# Fitting a minibinder to the methyltransferase RlmH

The site on bacterial ribosomal RNA large subunit methyltransferase H (RlmH) poses a problem of mixed chemistry. A tryptophan, prolines and aliphatic side chains share the surface with glutamates, an arginine and loop backbone. A binder has to cover the nonpolar parts without depriving polar groups of their hydrogen bonds.

Target sequence: MKIIIISVGKNMPAWVSQGYAEYANRMPSDYQIQLIEITPEKRGKNADIQKIIAIEESKITAQTPHDGYCIALDRTGKTLCTKTLAKHLQTWHDNQQSICFVIGGPEGLSDSFLKKSDAIWSLSEMTLPHPLVRIFLAEQIYRAWSIIINHPYHR

Starting binder, a helical design of 94 residues: HRRRRLKRRARRQKRKFMKQYNKIEAYAALANGDGLTDADLYGPDGSLASSPYRQTPSFRRRRRRYRRRLAKMDRRALRLLRKLIRLLSQLLAQ

Backbone model:
């Protein structure tokens, strides 16, 4: 099984990279998380934000595996439940299903991208700072795995 | 009832974290170009790396000081982040 996180944002500050690695590096080899960073388009003065988002989404699509189950992270999605994620991880592992989580830029993902996704999930009812999203996703994947194996971390 | 308390705590912790994050960004800006013109910052090739100003002992001392302080601020940001993640995770376990 491949777990892929595609996130807009490259050359992140040290606290972001360290925060992400704290959870992602704990995953076992058969549940290993691959992070693919998308270089964000420049948000200059008078930038056309919708055009920027479209360019970033084209880059995301180019990195998405053809046979992957695509889960877009967006505030409008179904609120994640950690126990449900654990059940999904078990099923995906048993079926050797490739999973691709998508995190857009600071402005989020377009409606057209969300419509193309296989699922839309939300990590929180409140707005999260953009760099936190990849970190919290990695933590939730690790916590869900710890539920599958009954590791103390999930308690 | 418990969920409302968790939401309030998470919002408060997010504010603490965001204050630290904004402080880090402000300090990084100071380390790179506090009060200098483009002519002072950029070298003949237009890059920051080739600037004659960046070769001065005064700039190197200031940069080293700011880098040490940024490392402390990063460690504090990670501590605040772990607290925020714990609260957010409790909300998803509900």
């Amino acid at each position: 099984m491949k777990i892929i996180i595609i996130s807009v944002g490259k050359n992140m500050p040290a606290w972001v990279s360290q925060g992400y690695a704290e959870y992602a590096n704990r995953m076992p080899s058969d549940y290993q998380i691959q992070l693919i960073e998308i270089t964000p388009e420049k948000r200059g003065k008078n930038a056309d934000i919708q055009k920027i988002i479209a360019i970033e989404e084209s880059k995301i699509t180019a990195q998405t595996p053809h046979d992957g189950y695509c889960i877009a992270l967006d505030r409008t999605g179904k609120t994640l439940c950690t126990k449900t994620l654990a059940k999904h991880l078990q099923t995906w592992h048993d079926n050797q299903q490739s999973i691709c989580f998508v995190i857009g830029g600071p402005e989020g993902l377009s409606d057209s991208f969300l419509k193309k996704s296989d699922a839309i999930w939300s990590l929180s009812e409140m707005t999260l700072p953009h760099p936190l999203v990849r970190i919290f996703l990695a933590e939730q994947i690790y916590r869900a795995w710890s539920i599958i194996i009954n590791h103390p971390y999930h308690r | 009832h418990r969920r409302r308390r968790l939401k309030r705590r998470a919002r408060r912790q997010k504010r603490k974290f965001m204050k630290q994050y904004n402080k880090i960004e402000a300090y990084a800006a100071l380390a790179n170009g506090d009060g200098l013109t483009d002519a002072d910052l950029y070298g003949p090739d237009g890059s920051l790396a080739s600037s004659p100003y960046r070769q001065t002992p005064s700039f190197r001392r200031r940069r080293r000081r700011y880098r040490r302080r940024l490392a402390k601020m990063d460690r504090r940001a990670l501590r605040l982040l772990r607290k925020l993640i714990r609260l957010l995770s409790q909300l998803l376990a509900q």

Every structure and binding outcome here was computed, and none came from experiment. A script chose the swaps, making each mutant from the baseline, the best design up to that point.

## 1. D74F, I85Y and L92N

These swaps fell in binder helix 3. D74 grazed target A14 and W15, while I85 lay against target Y23, L132 and E139. Binder L92 nestled among target L80, L123, F136 and Q140, sharing a backbone hydrogen bond with T82.

With these installed, the mutant was predicted to be a far inferior binder. It had no reliable placement, so its contacts could not be read. Putting polar asparagine in a largely greasy pocket was one plausible cause.

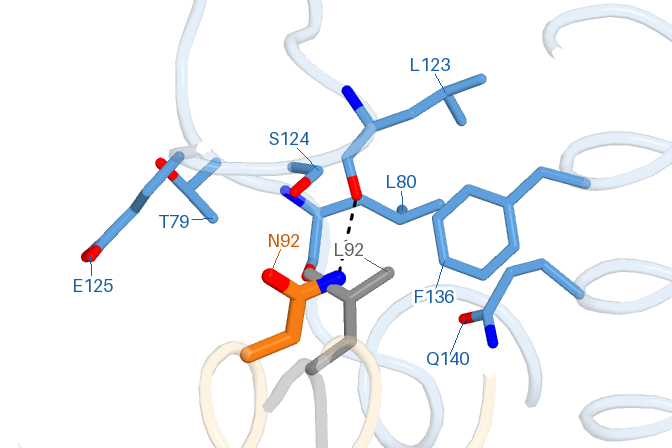
L92N near target L80, L123, F136 and Q140, with the old side chain gray, the new one orange and target residues blue. These views use one predicted model apiece and draw its polar contacts as dashes; the text follows the consensus of the predictions, so the two can differ.

## 2. L78A and L84K

On binder helix 3, L78 rested on target W15 and Q18, and L84 on target L132.

The pair sharply decreased predicted affinity, again leaving no trustworthy complex. Alanine may have uncovered the tryptophan, or lysine may have brought charge too near a nonpolar surface.

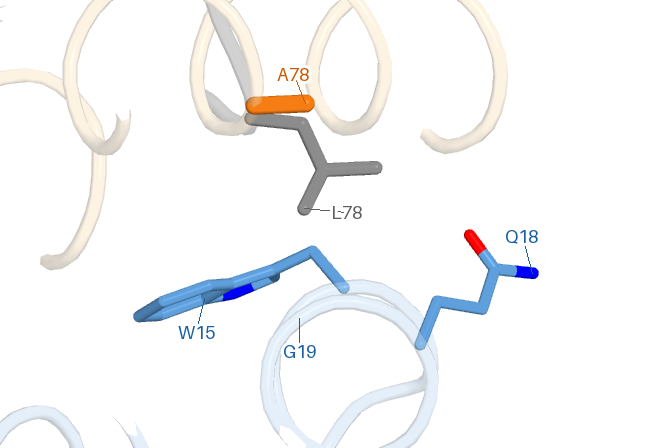
L78A beside target W15, Q18 and G19.

## 3. K14L, F17V and L88A

In binder helix 1, K14 touched target M126 and hydrogen-bonded to the T127 backbone, while F17 covered target W15 and P129. Binder L88, in helix 3, met target M126, L128 and F136.

Following these swaps, the binder was expected to hold less tightly. Its L14 touched target P129 and lacked the hydrogen bond, its V17 met target W15 and L132, and its A88 kept only target F136. The shorter side chains probably filled the interface less well.

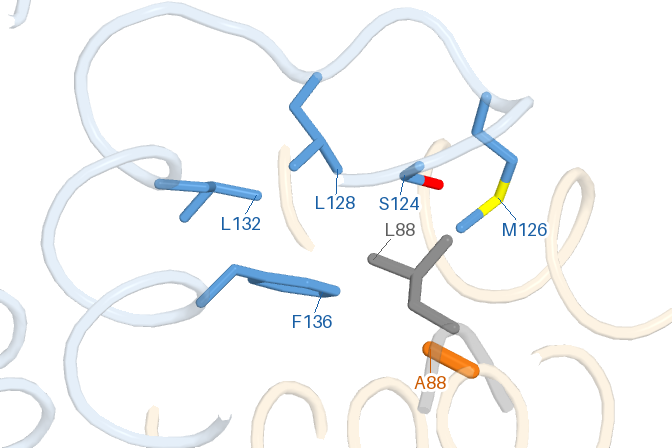
L88A facing target M126, L128, L132 and F136.

## 4. F17D and M18F

These neighbors in binder helix 1 both leaned on target P129, with F17 also reaching target W15.

Carrying both swaps, the mutant fell far below the baseline in the prediction, and no dependable binding mode emerged. I would suspect the cost of burying aspartate between nonpolar rings, though the added bulk next door could have contributed.

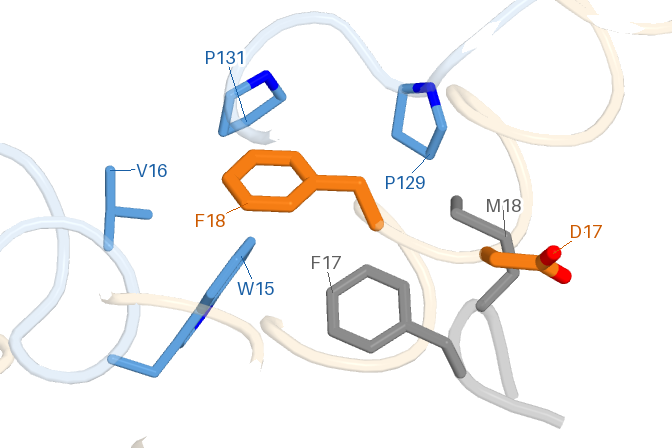
F17D and M18F near target W15, P129 and P131, with the mutant laid onto the earlier design's pose.

## 5. R3Q and R82K

Binder R3, in helix 1, formed a salt bridge with target E125. Binder R82, in helix 3, formed another with target E22.

With both swaps in place, the model gave a roughly equivalent binder, and the starting design remained the baseline. Lysine preserved the bridge to E22, whereas glutamine made no lasting contact, suggesting that the E125 bridge was dispensable.

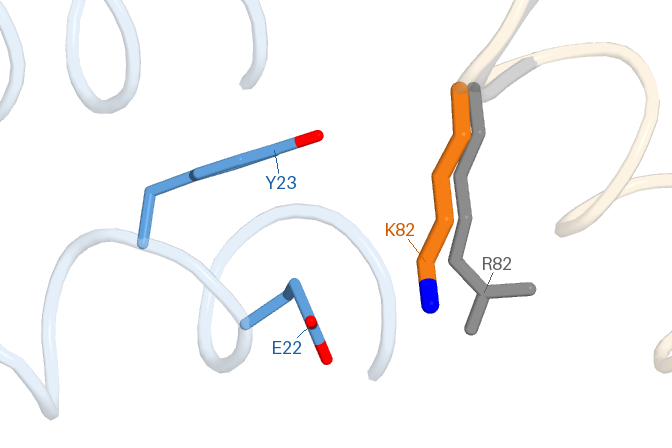
R82K beside target E22 and Y23.

## 6. K14Y and L81A

Binder K14 lay along target M126 and bonded to the T127 backbone. Binder L81, in helix 3, touched target W15, L132 and I135.

Together the swaps increased predicted affinity, and both entered the baseline. Binder Y14 kept the hydrogen bond and spread across target M126, T127 and L128, while binder A81 retained only target W15. Tyrosine probably suited this loop by offering both a broad ring and a hydroxyl. Alanine may also have let the helix settle differently, so the credit could not be divided.

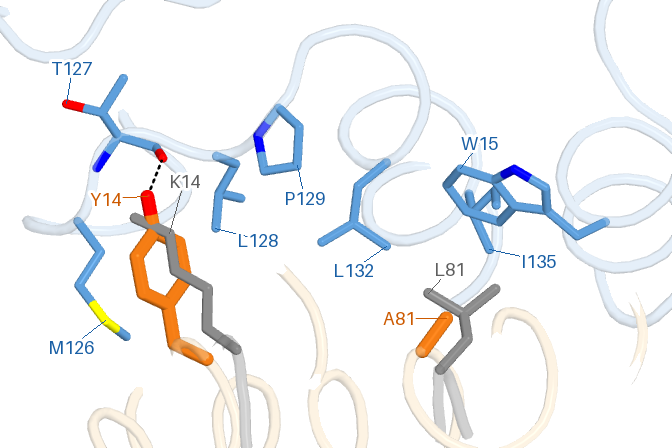
K14Y and L81A with target W15, M126, T127, L128 and L132.

## 7. I24M, Y42F and A49P

Binder I24, in helix 1, only brushed target W15. Neither Y42 in binder helix 2 nor A49 in a binder loop consistently reached the target.

After these swaps, the binder was predicted to bind more tightly, and all were carried forward. Binder M24 settled against target W15, binder F42 covered target N11, M12 and P13, and binder D74 gained a hydrogen bond to the target A14 backbone. The wider nonpolar footprint was a likely reason, although the proline, still out of contact, might have helped by stiffening its loop.

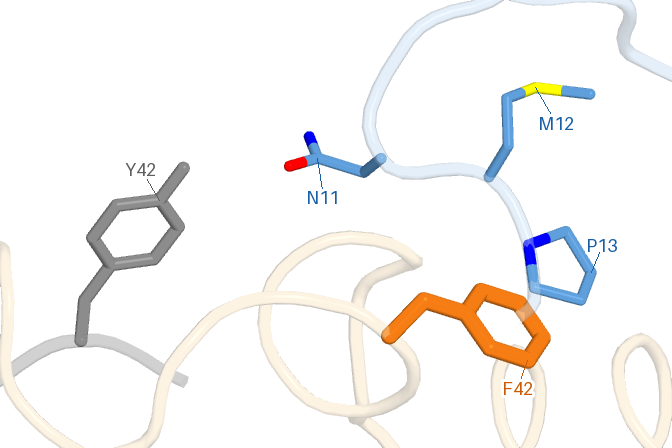
Y42F near target N11, M12 and P13, with the old binder laid onto the new pose.

## 8. F17W and L88W

Binder F17 now sat among target W15, P129 and L132, and binder L88 against target L128 and F136.

With the tryptophans included, the mutant was expected to trail the baseline badly. Binder W17 kept the same partners. Binder W88 met target S124, M126 and F136 and bonded to the L123 backbone, but binder Y14 lost its packing against target T127 and L128. The larger rings seemingly made room at their neighbors' expense.

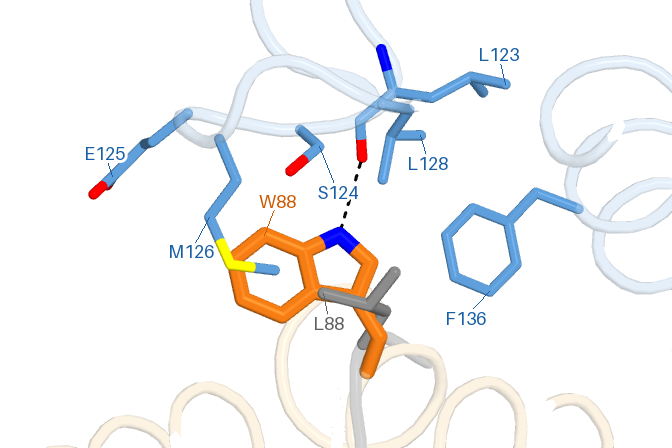
L88W among target L123, S124, M126, L128 and F136.

## 9. A77K and L92V

In binder helix 3, A77 faced target W15. Binder L92 filled the pocket of target L80, F136 and Q140 and made the backbone bond to T82.

These swaps produced a much poorer binder in the model. Valine touched target L80, C81 and F136 but lost Q140 and the T82 bond. Lysine still met target W15, while binder M24 no longer did. Valine's short, branched shape or crowding by lysine could have been responsible.

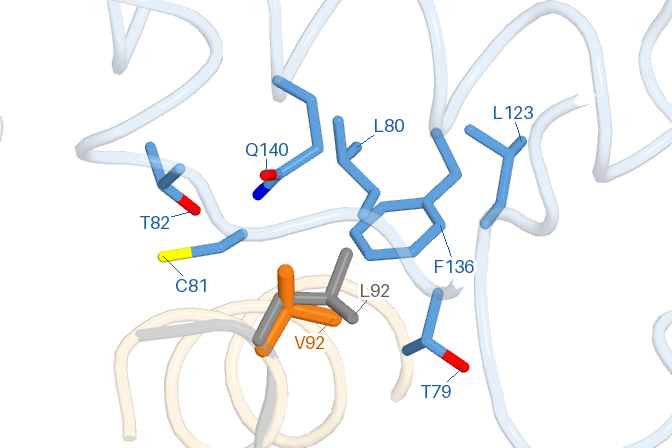
L92V among target L80, C81, T82, F136 and Q140.

## 10. G43N, L78F and L84Q

Binder G43 lay in a loop without a stable target partner. Binder L78 touched target W15, and binder L84 skimmed target L132.

The combination greatly lowered computed affinity. Phenylalanine reached target W15, Q18 and G19, glutamine stayed marginal, and asparagine found no partner. Meanwhile binder Y14, F17 and F42 lost target L128, L132 and M12, respectively, suggesting that the binder had shifted into a poorer fit.

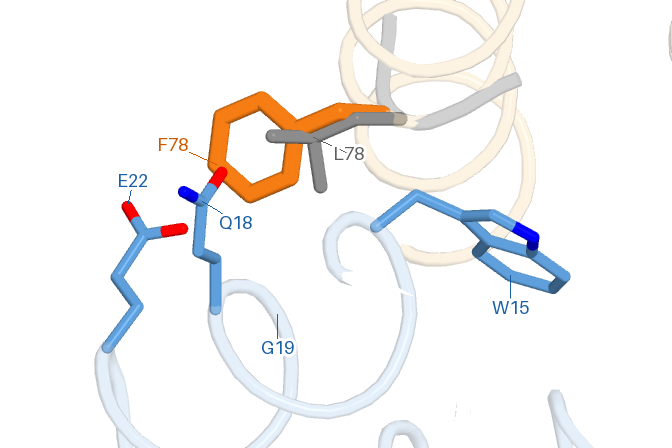
L78F beside target W15, Q18, G19 and E22.

## 11. H1G, A39E and S89A

The binder's terminal H1 had no persistent contact, and its A39, in helix 2, just reached target N11. Binder S89, in helix 3, hydrogen-bonded to target E139, Q140 and R143.

Following these swaps, predicted binding was about as tight as before, and the baseline was kept. Glutamate rested against target N11, and alanine gave up the serine's hydrogen bonds. Those bonds may have been worth little over bonds to water, unless the new contact offset their loss.

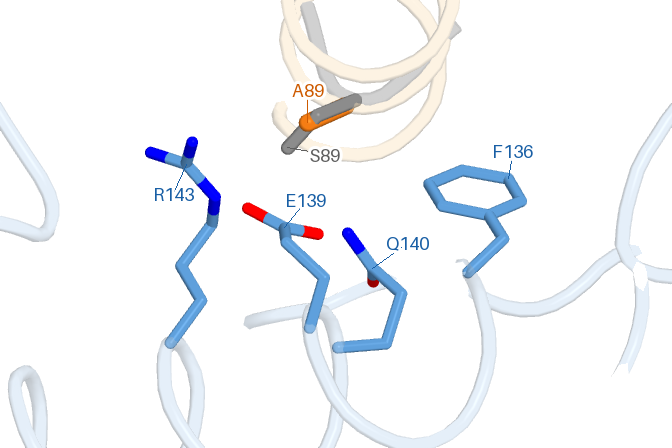
S89A facing target F136, E139, Q140 and R143.

## 12. Y21W, D74M and L92Q

Binder Y21, in helix 1, covered target W15, P129 and P131. Binder D74 bonded to the backbone of target A14 and W15, and binder L92 occupied its pocket by target L80.

With this set included, the binder was predicted to underperform the baseline by a wide margin. Tryptophan lost target P129, and methionine lost the aspartate's hydrogen bonds. Glutamine kept the backbone bond to target T82 and added one to L123, but left L80. The new polar contacts apparently could not repay the combined losses.

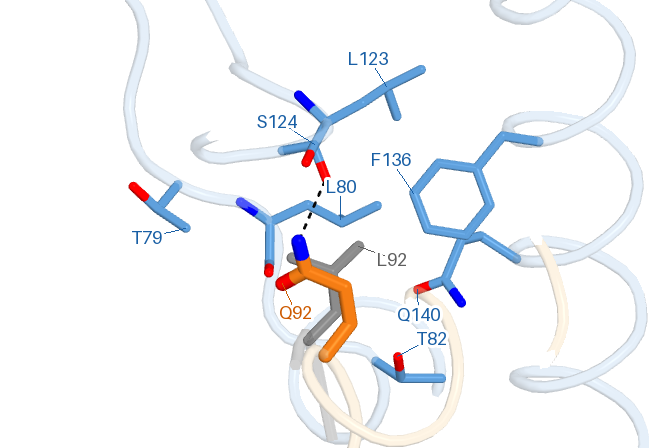
L92Q among target L80, T82, L123, F136 and Q140.

## 13. A71R and L92M

In binder helix 3, A71 had no regular target contact, while L92 met target L80, F136, Q140 and the T82 backbone.

With these installed, the mutant was modelled as an inferior binder. Arginine found no partner. Methionine kept the pocket contacts and added target L123, but the T82 bond disappeared, and binder F42 slipped off target M12 and P13. This hinted that shape mattered in the pocket as well as hydrophobicity, though an effect of arginine was not excluded.

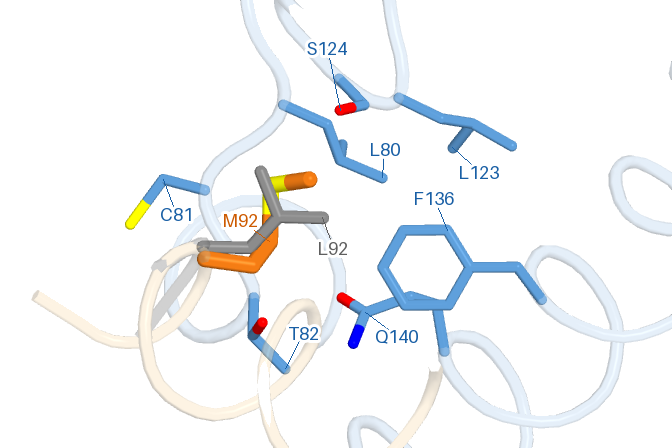
L92M among target L80, T82, L123, F136 and Q140.

## 14. A10M, F42Y and S89Y

Binder A10, in helix 1, grazed target M126. Binder F42 covered target N11 through P13, and binder S89 bonded to target E139, Q140 and R143.

The swaps cut predicted affinity steeply. Methionine made fuller contact with target M126, but binder Y42 disengaged, and binder Y89 lay against target T82 and R143 without the serine's bonds. Since alanine had seemed tolerable at 89, bulk was the likelier problem there. At 42, tyrosine again made no stable contact, perhaps because its hydroxyl resisted burial.

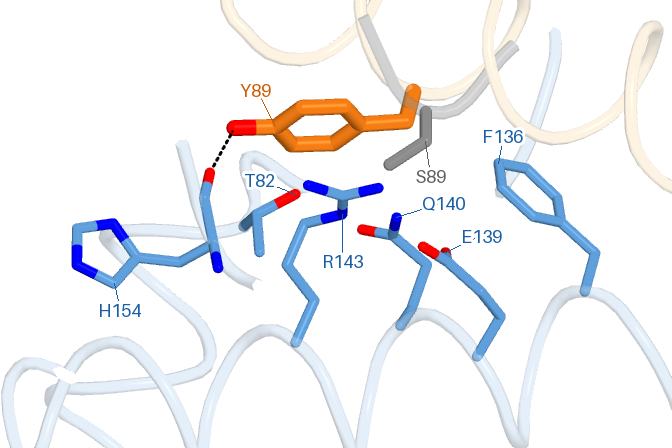
S89Y near target T82, E139, Q140 and R143.

## 15. F17P and L78Y

Binder F17 and L78 both contacted target W15, with F17 also touching target P129 and L132.

Carrying this pair, the mutant was expected to fall far short of the baseline. Tyrosine reached target W15, Q18 and G19 and hydrogen-bonded to E22, but proline only brushed target L132. Proline removed the aromatic ring and probably distorted binder helix 1 as well.

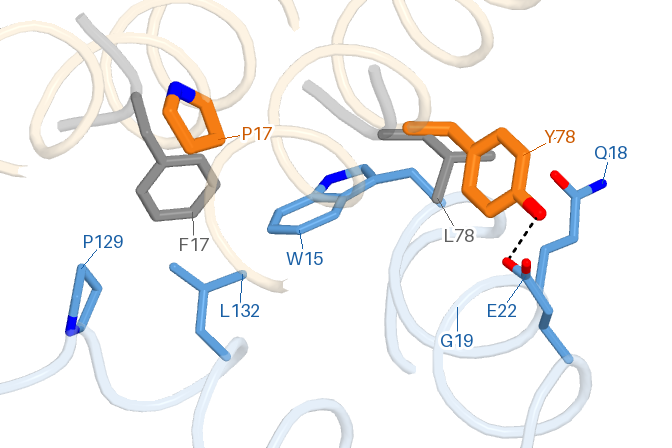
L78Y and F17P with target W15, Q18, E22, P129 and L132.

## What this target wants from a binder

The best design was mutant 7, which carried K14Y, I24M, Y42F, A49P and L81A. It was predicted to bind far better than the start, with a confidently modelled interface.

Final sequence: HRRRRLKRRARRQYRKFMKQYNKMEAYAALANGDGLTDADLFGPDGSLPSSPYRQTPSFRRRRRRYRRRLAKMDRRALRLARKLIRLLSQLLAQ

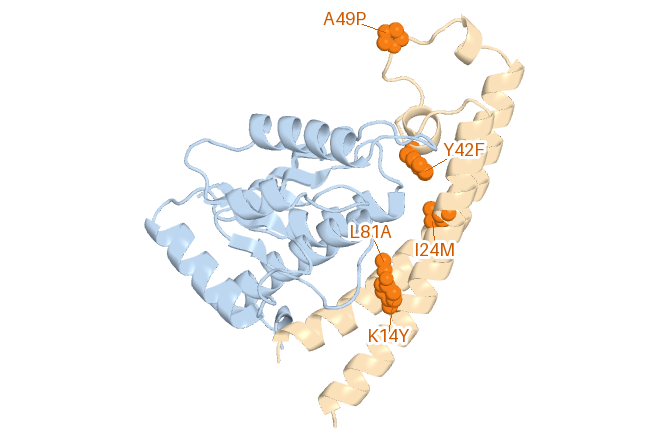
The final complex, with the target pale blue, the binder pale orange and side chains that differ from the start as orange spheres.

The predictions favored a nonpolar enclosure for target W15, built from binder F17, Y21, M24, A77, L78 and A81, with binder D74 bonding to the nearby backbone. They also favored tyrosine at binder position 14, along target M126 to L128, and phenylalanine at 42, over target N11 to P13. Around target F136, the preferred binder residues were the medium-sized aliphatics I85, L88 and L92, the last holding a backbone bond to target T82. Either arginine or lysine served at binder position 82, opposite target E22, and either serine or alanine at 89.

Because swaps always came in groups, the warnings about single positions remain inferences. On the binder, the predictions argued against replacing F17 or L92, resizing L78 or L88, putting charged or polar groups at 77 or 84, and adding bulk at 89. They generally favored preserving the fit across the whole site over gaining a local contact with a larger side chain.